# Shaping a nanobody against a Fibrobacter protein

The starting design is a 118-residue nanobody with no reliably predicted position on its target, a conserved domain protein from Fibrobacter. All structures and binding effects described here come from computer prediction, not from experiments.

Target: MAFVSIGQKYGFVSAGDVFRKRLADAHAETQKVRDELNKAEAEKLETARALFKDGVPLETLILRFNLTKDQIIP

Starting design: EVQLVESGGGLVQPGRSLTLSCAASGFTVSRYVMGWYRQAPGKQRELVAAIFPGFIFYADSVKGRFTISRDNAKNSIYLQMNSLRPEDTALYYCAAFLRIGGRYDYYWGQGTQVTVSS

Here is the predicted structure of the unmutated complex.
């Protein structure tokens, strides 16, 4: 069977090229998830700080937003 | 365009009930923290009630008398005010905590007046 030799001659994608593409795609997806998590966490934190200023008890915000005291009162 | 429109205010006697409505457009009420604030003449605006996904907060002065709720089909929130007292007299505002121009910030309605008087 001579299929491998022909494929190499006509510019087929190598195993190394497939691996590099898969790694790059995994890194990009990981970064996208991190960015979305960071955005959601920032929105939650800003909301909690605003509600604390407006009189919501600290203990309520810690419990319900799953935050620490230092995050709400830096 | 984000818009909050309050309605349902009025003049009522002490001990009576009133329901405020806030119709929202430009965003989905179920995805955000929303609240009712009030401001009496000569006083600072104060938080009355807030509604979160899965949680509700009430100021101590209104606990047991006021109920905040949400109707996702009408994209609205409500404040049921029972056992009204003269000290509940205020301009009542609907508020949403939204991202505006890349920043997370407050958005307000224009308010509806509640007056509790003999």

Numbering runs sequentially along each chain, and CDR1 to CDR3 are the nanobody's binding loops. Every replacement is made in the binder and judged against the parent, the best design so far.

## Trial 1

True or false: R to Y at position 99 weakens binding? False; predicted binding is roughly equal, and the parent stays. With either arginine or tyrosine at this CDR3 site, the binder's placement is too uncertain to compare contacts.

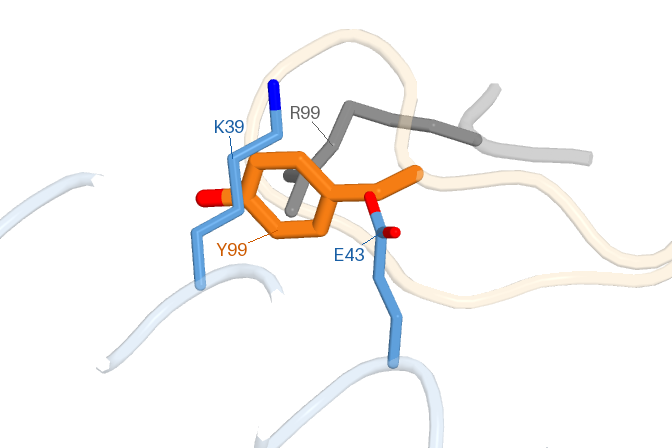
R to Y at position 99, with the old side chain gray, the new one orange, and target K39 and E43 blue. These views use one predicted model apiece and draw its polar contacts as dashes; the discussion ignores those that don't recur across predictions.

## Trial 2

Would you expect Y to R at position 106 to destabilise the complex? No, it is predicted to be stabilised. The previously unsettled binder takes a definite position, with R106 in CDR3 forming a salt bridge to target D54. Pairing opposite charges plausibly anchors the loop. This variant becomes the parent.

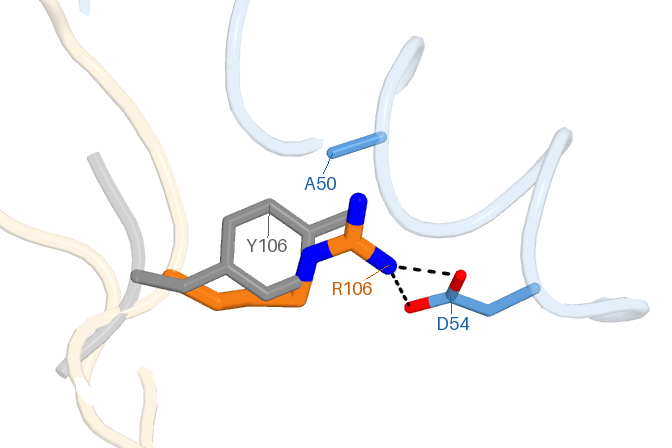
Y to R at position 106, with target A50 and D54.

## Trial 3

Do F to Q at position 55 and F to V at position 57 make a better or a worse binder? A worse one, by prediction. In the parent's CDR2, F55 rests against target T60 and R64, and F57 against target V56 and P57. The variant has no clear placement, perhaps because polar glutamine and small valine cover this surface poorly. Neither is kept.

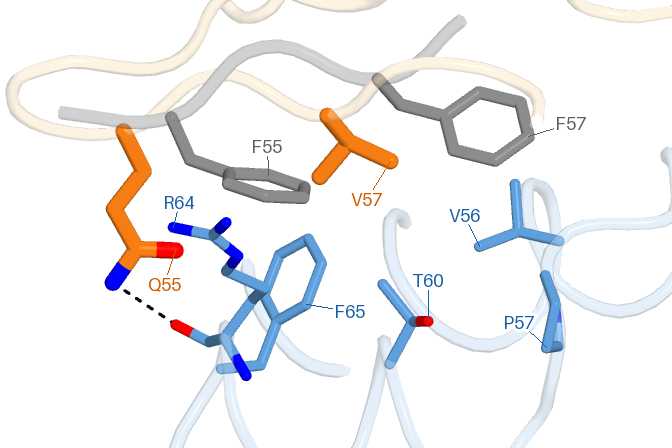
F to Q at position 55 and F to V at position 57, with target V56, P57, T60, R64 and F65.

## Trial 4

Does combining Y to R at position 104 with R to E at position 106 outperform the parent? No, predicted binding is far worse. The parent's Y104, in CDR3, lies against target E43, E46 and T47 and hydrogen-bonds to the last. The variant finds no settled position. Losing that ring and putting a negative charge near target D54 could both contribute.

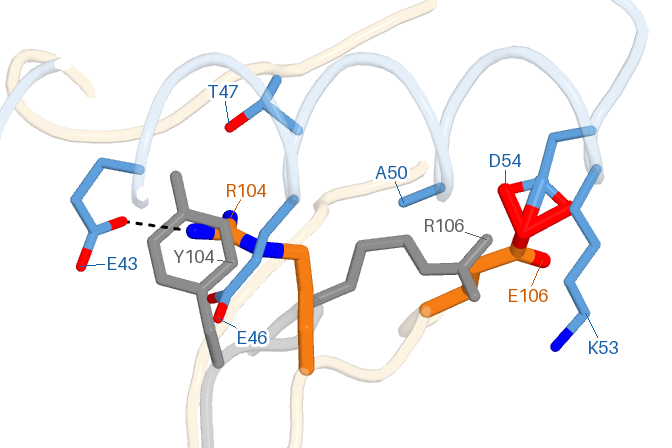
Y to R at position 104 and R to E at position 106, with target E43, E46, T47 and D54.

## Trial 5

Is binding impaired by F to D at position 55? Yes, the prediction has it impaired. The ring that met target T60 and R64 is gone, and the binder's placement becomes uncertain. Aspartate could in principle pair with arginine, but this patch seems to prefer a broad nonpolar partner.

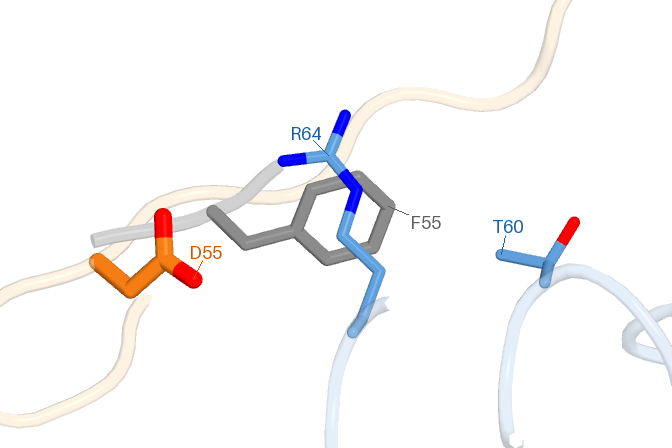
F to D at position 55, with target T60 and R64.

## Trial 6

True or false: F to L at position 97 with R to L at position 106 loosens binding? True, and the predicted loss is large. The parent's F97, in CDR3, covers target T47, A50 and L51, while its R106 pairs with target D54. Leucine supplies neither ring nor charge, and the variant docks nowhere convincingly. The two effects cannot be separated here.

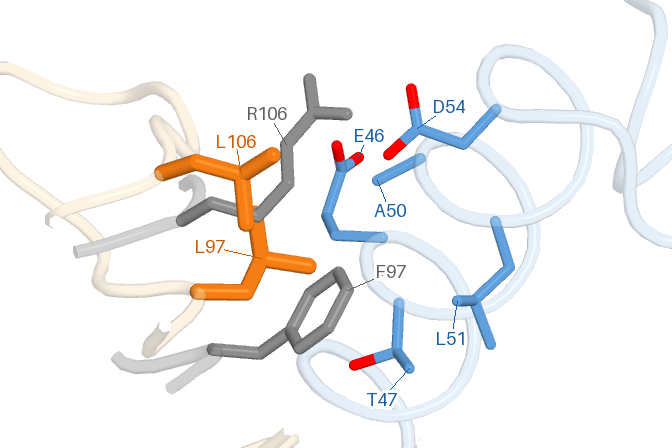
F to L at position 97 and R to L at position 106, with target T47, A50, L51 and D54.

## Trial 7

Would you expect F to N at position 52 and F to Y at position 55 to destabilise the complex? Yes, the modelled complex is less stable. In CDR2, F52 presses against target L51 and F65, whereas N52 only grazes F65. Binder Y55 still meets target T60 and R64 and adds F65. Lost nonpolar contact, the added hydroxyl, or both may be responsible.

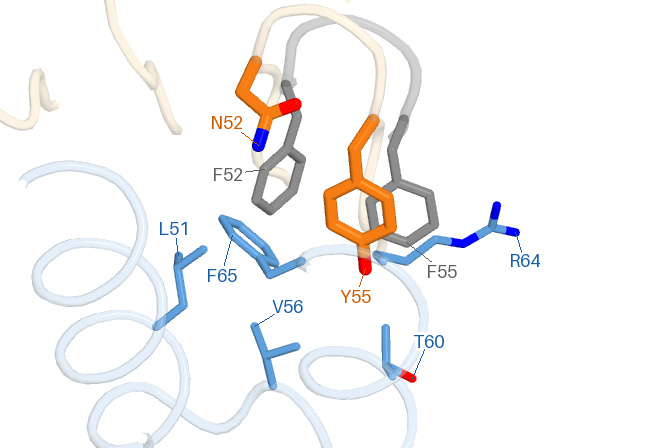
F to N at position 52 and F to Y at position 55, with target L51, T60, R64 and F65.

## Trial 8

Is the binder better or worse with V to Y at position 33 and R to N at position 99? It is predicted to be better, and both replacements carry forward. In CDR1, V33 touches only target T47, while the larger Y33 also reaches F65. Position 99 trades a salt bridge with target E46 for a hydrogen bond to E43, and binder Y104 stops leaning on target T47. Either replacement could account for the gain.

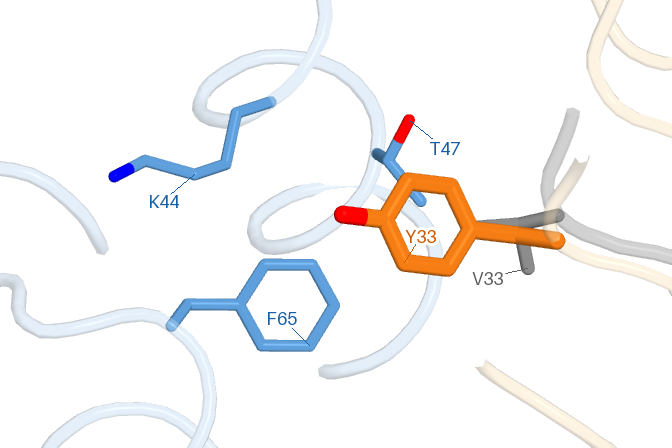
V to Y at position 33, with target K44, T47 and F65.

## Trial 9

Does the variant with F to Y at position 97 outperform the parent? No, they are predicted to perform alike, so the parent stays. The binder shifts, and the ring keeps target A50 while exchanging T47 for E46. Binder Y33 leaves target F65 for A50, L51 and a hydrogen bond to D54. Binder F52 and F55 lose target L51 and T60 respectively, so gains and losses may cancel.

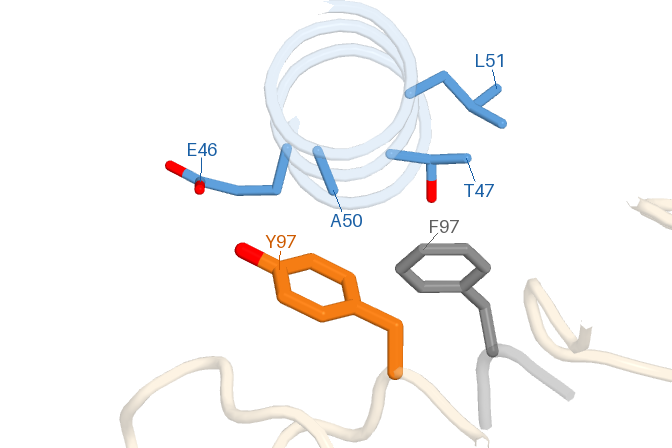
F to Y at position 97, with target E46, T47, A50 and L51.

## Trial 10

Is binding impaired by Y to V at position 33? Yes, computed binding is weaker. Valine keeps target T47 but falls short of F65, and added contacts from binder N99 to target E43 and binder Y104 to target T47 apparently cannot compensate. Since N99 remains, this reversal shows that Y33 contributes in its own right.

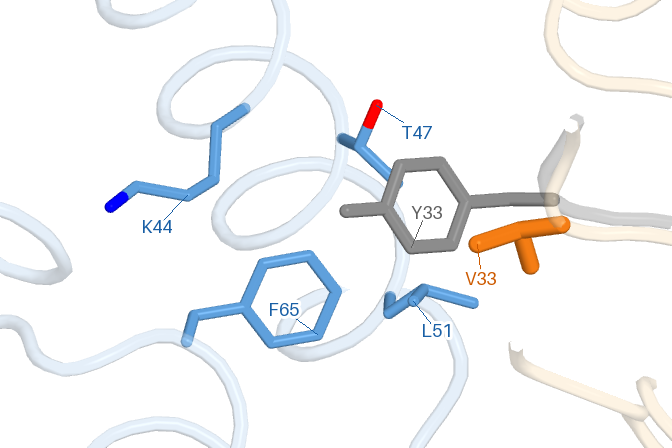
Y to V at position 33, with target T47, L51 and F65.

## Trial 11

True or false: P to R at position 53 makes binding less tight? False; it is predicted to be tighter, giving a new parent. The CDR2 proline has no lasting target contact, whereas arginine forms a salt bridge with target E43. The binder shifts, so its R31 also pairs with E43 and its Y33 moves from target F65 onto A50 and L51. These gains seem to outweigh binder F52 losing target L51 and binder N99 losing its hydrogen bond to E43.

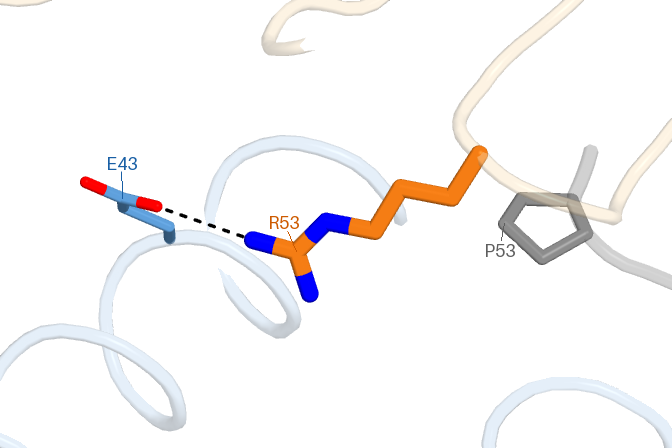
P to R at position 53, with target E43.

## Trial 12

Would you expect R to K at position 53 and G to Y at position 54 to destabilise the complex? No, predicted stability is about the same, and the parent stays. Lysine only brushes target E43, and tyrosine, like glycine, scarcely reaches target R64. The lost salt bridge may be tolerated because binder R31 also engages E43.

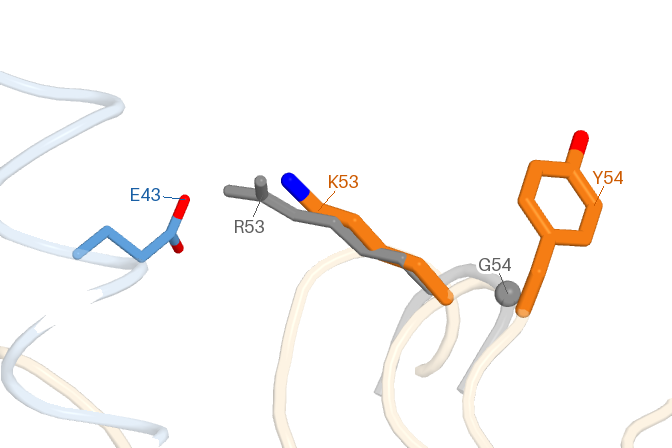
R to K at position 53 and G to Y at position 54, with target E43.

## Trial 13

Does R to Y at position 106 give a better or a worse binder? Neither; predicted binding is comparable, and arginine is retained. R106 forms a salt bridge with target D54 and a hydrogen bond to the backbone of target A50, while tyrosine simply hydrogen-bonds to D54. Arginine's advantage in trial 2 has faded, perhaps because other contacts now steady the binder.

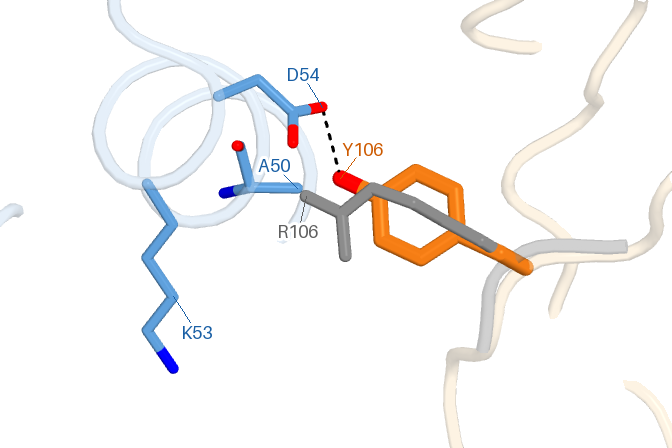
R to Y at position 106, with target A50, K53 and D54.

## Trial 14

Does the variant with Y to F at position 33 outperform the parent? No, its predicted binding is far worse. Removing the hydroxyl removes a hydrogen bond to target D54, and the ring loses A50 while keeping T47 and L51. Both salt bridges to target E43 disappear, as does the contact of binder F52 with T47. New hydrogen bonds, from the binder's G54 backbone to target R64 and its Y104 to T47, do not make up the loss. The hydroxyl appears to keep the wider interface aligned.

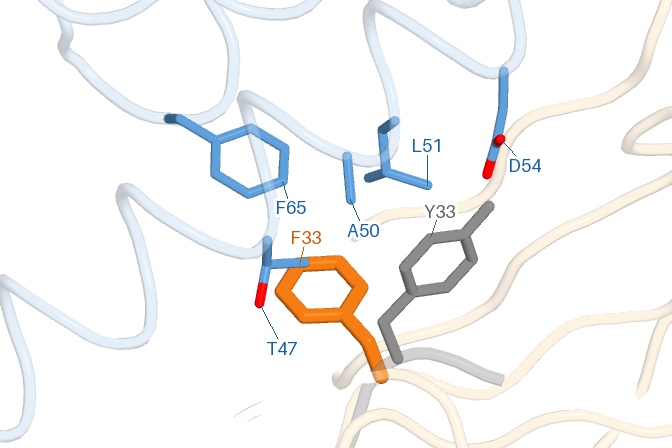
Y to F at position 33, with target T47, A50, L51 and D54.

## Trial 15

Is binding impaired by F to Y at position 55 together with R to Y at position 106? Yes, modelled binding is weaker. Binder Y55 keeps target R64 and F65 and hydrogen-bonds to the R64 backbone, but loses L51 and T60; binder F57 also loses target P57. Binder Y106 again hydrogen-bonds to target D54. That replacement alone changes little in trial 13, which points to position 55, where a hydroxyl may suit the nonpolar patch poorly.

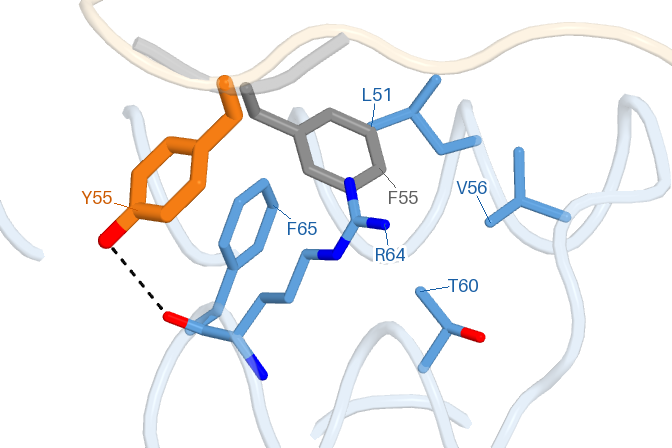
F to Y at position 55, with target L51, T60, R64 and F65.

## Trial 16

True or false: Y to E at position 33 with F to Y at position 55 weakens binding? True, by a large predicted margin, and no dependable placement remains. Glutamate removes the ring covering target T47, A50 and L51 and may repel D54, the tyrosine's hydrogen-bond partner. Disturbing the fit of binder F55 against target L51, T60, R64 and F65 may add to the loss.

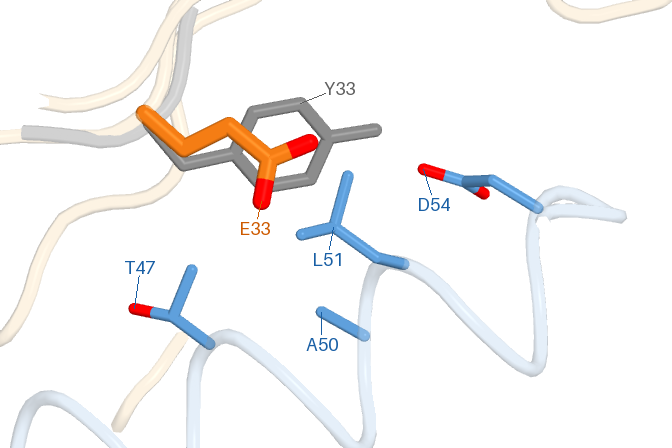
Y to E at position 33, laid onto the parent's pose, with target T47, A50, L51 and D54.

## Trial 17

Would you expect R to L at position 106 to destabilise the complex? Yes, it is predicted to be less stable. Leucine cannot reproduce arginine's polar bonds to target D54 and the A50 backbone, and hardly meets D54 at all. Binder Y33 also loses its hold on both residues. Since tyrosine is tolerated here, hydrogen bonding seems to matter more than charge.

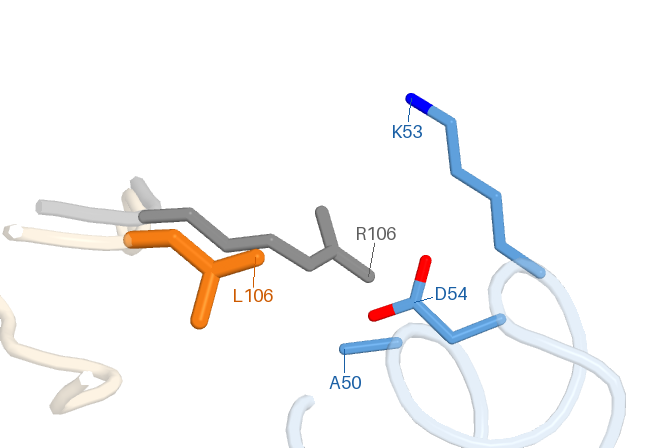
R to L at position 106, with target A50, K53 and D54.

## Trial 18

Is the binder better or worse with R to K at position 31? Neither; the prediction is comparable, and the parent stays. The CDR1 arginine forms a salt bridge with target E43, while lysine makes no consistent contact. Binder R53 may be partner enough for that glutamate.

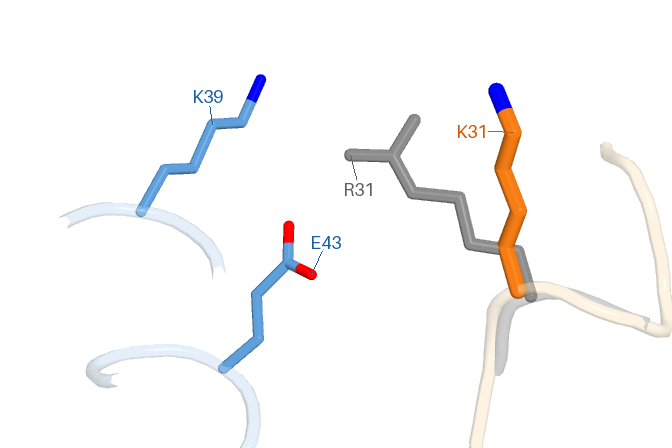
R to K at position 31, with target K39 and E43.

## Trial 19

Does combining F to L at position 55 with F to Y at position 97 outperform the parent? No, it is predicted to underperform. Binder L55 keeps target L51, R64 and F65 but loses T60, and binder Y97 keeps target T47 and A50 but loses E46. Leucine's smaller surface is a plausible cause, though Y97 is tested alone only on an earlier parent.

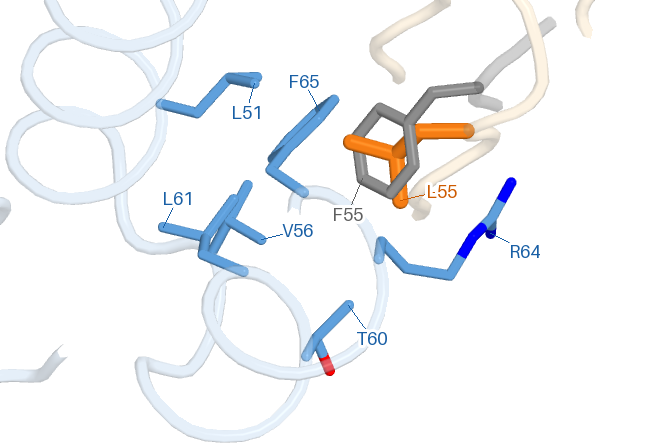
F to L at position 55, with target L51, T60, R64 and F65.

## What this target wants from a binder

The best design comes from trial 11. It carries V to Y at position 33, P to R at position 53, R to N at position 99 and Y to R at position 106. Its predicted binding is far better than the starting design's, with moderate confidence in the interface.

Final design: EVQLVESGGGLVQPGRSLTLSCAASGFTVSRYYMGWYRQAPGKQRELVAAIFRGFIFYADSVKGRFTISRDNAKNSIYLQMNSLRPEDTALYYCAAFLNIGGRYDRYWGQGTQVTVSS

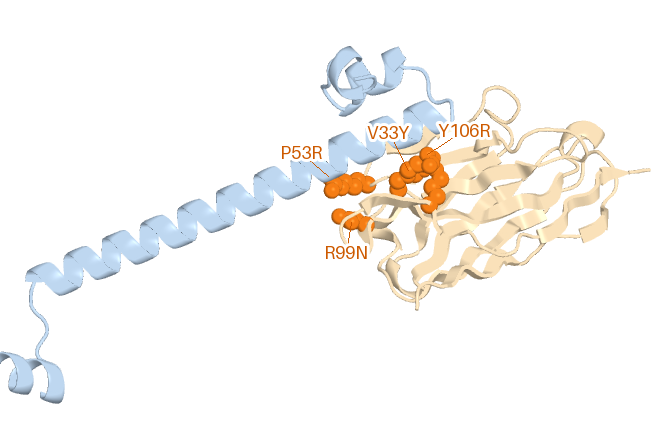
The final complex, with the target pale blue, the binder pale orange, and side chains that differ from the start as orange spheres.

The predictions favor aromatic cover across this mostly helical site. Binder F52, F55 and F57 together cover target T47, L51, V56, P57, T60, R64 and F65, while binder F97 and Y104 line the target helix from E43 to A50.

They also favor hydrogen-bond donors around target D54: above all tyrosine at binder position 33, along with arginine or tyrosine at 106. The binder's framework residues Y37 and L47 meet D54 too, but are untested. Target E43 suits an arginine partner from binder position 31 or 53, and one may suffice.

The predictions argue against removing the hydroxyl or ring at binder position 33, placing leucine at 106, or putting acidic side chains near target D54. They also favor keeping phenylalanine at binder position 55, since every variant that replaces it, alone or in combination, is predicted to bind less well.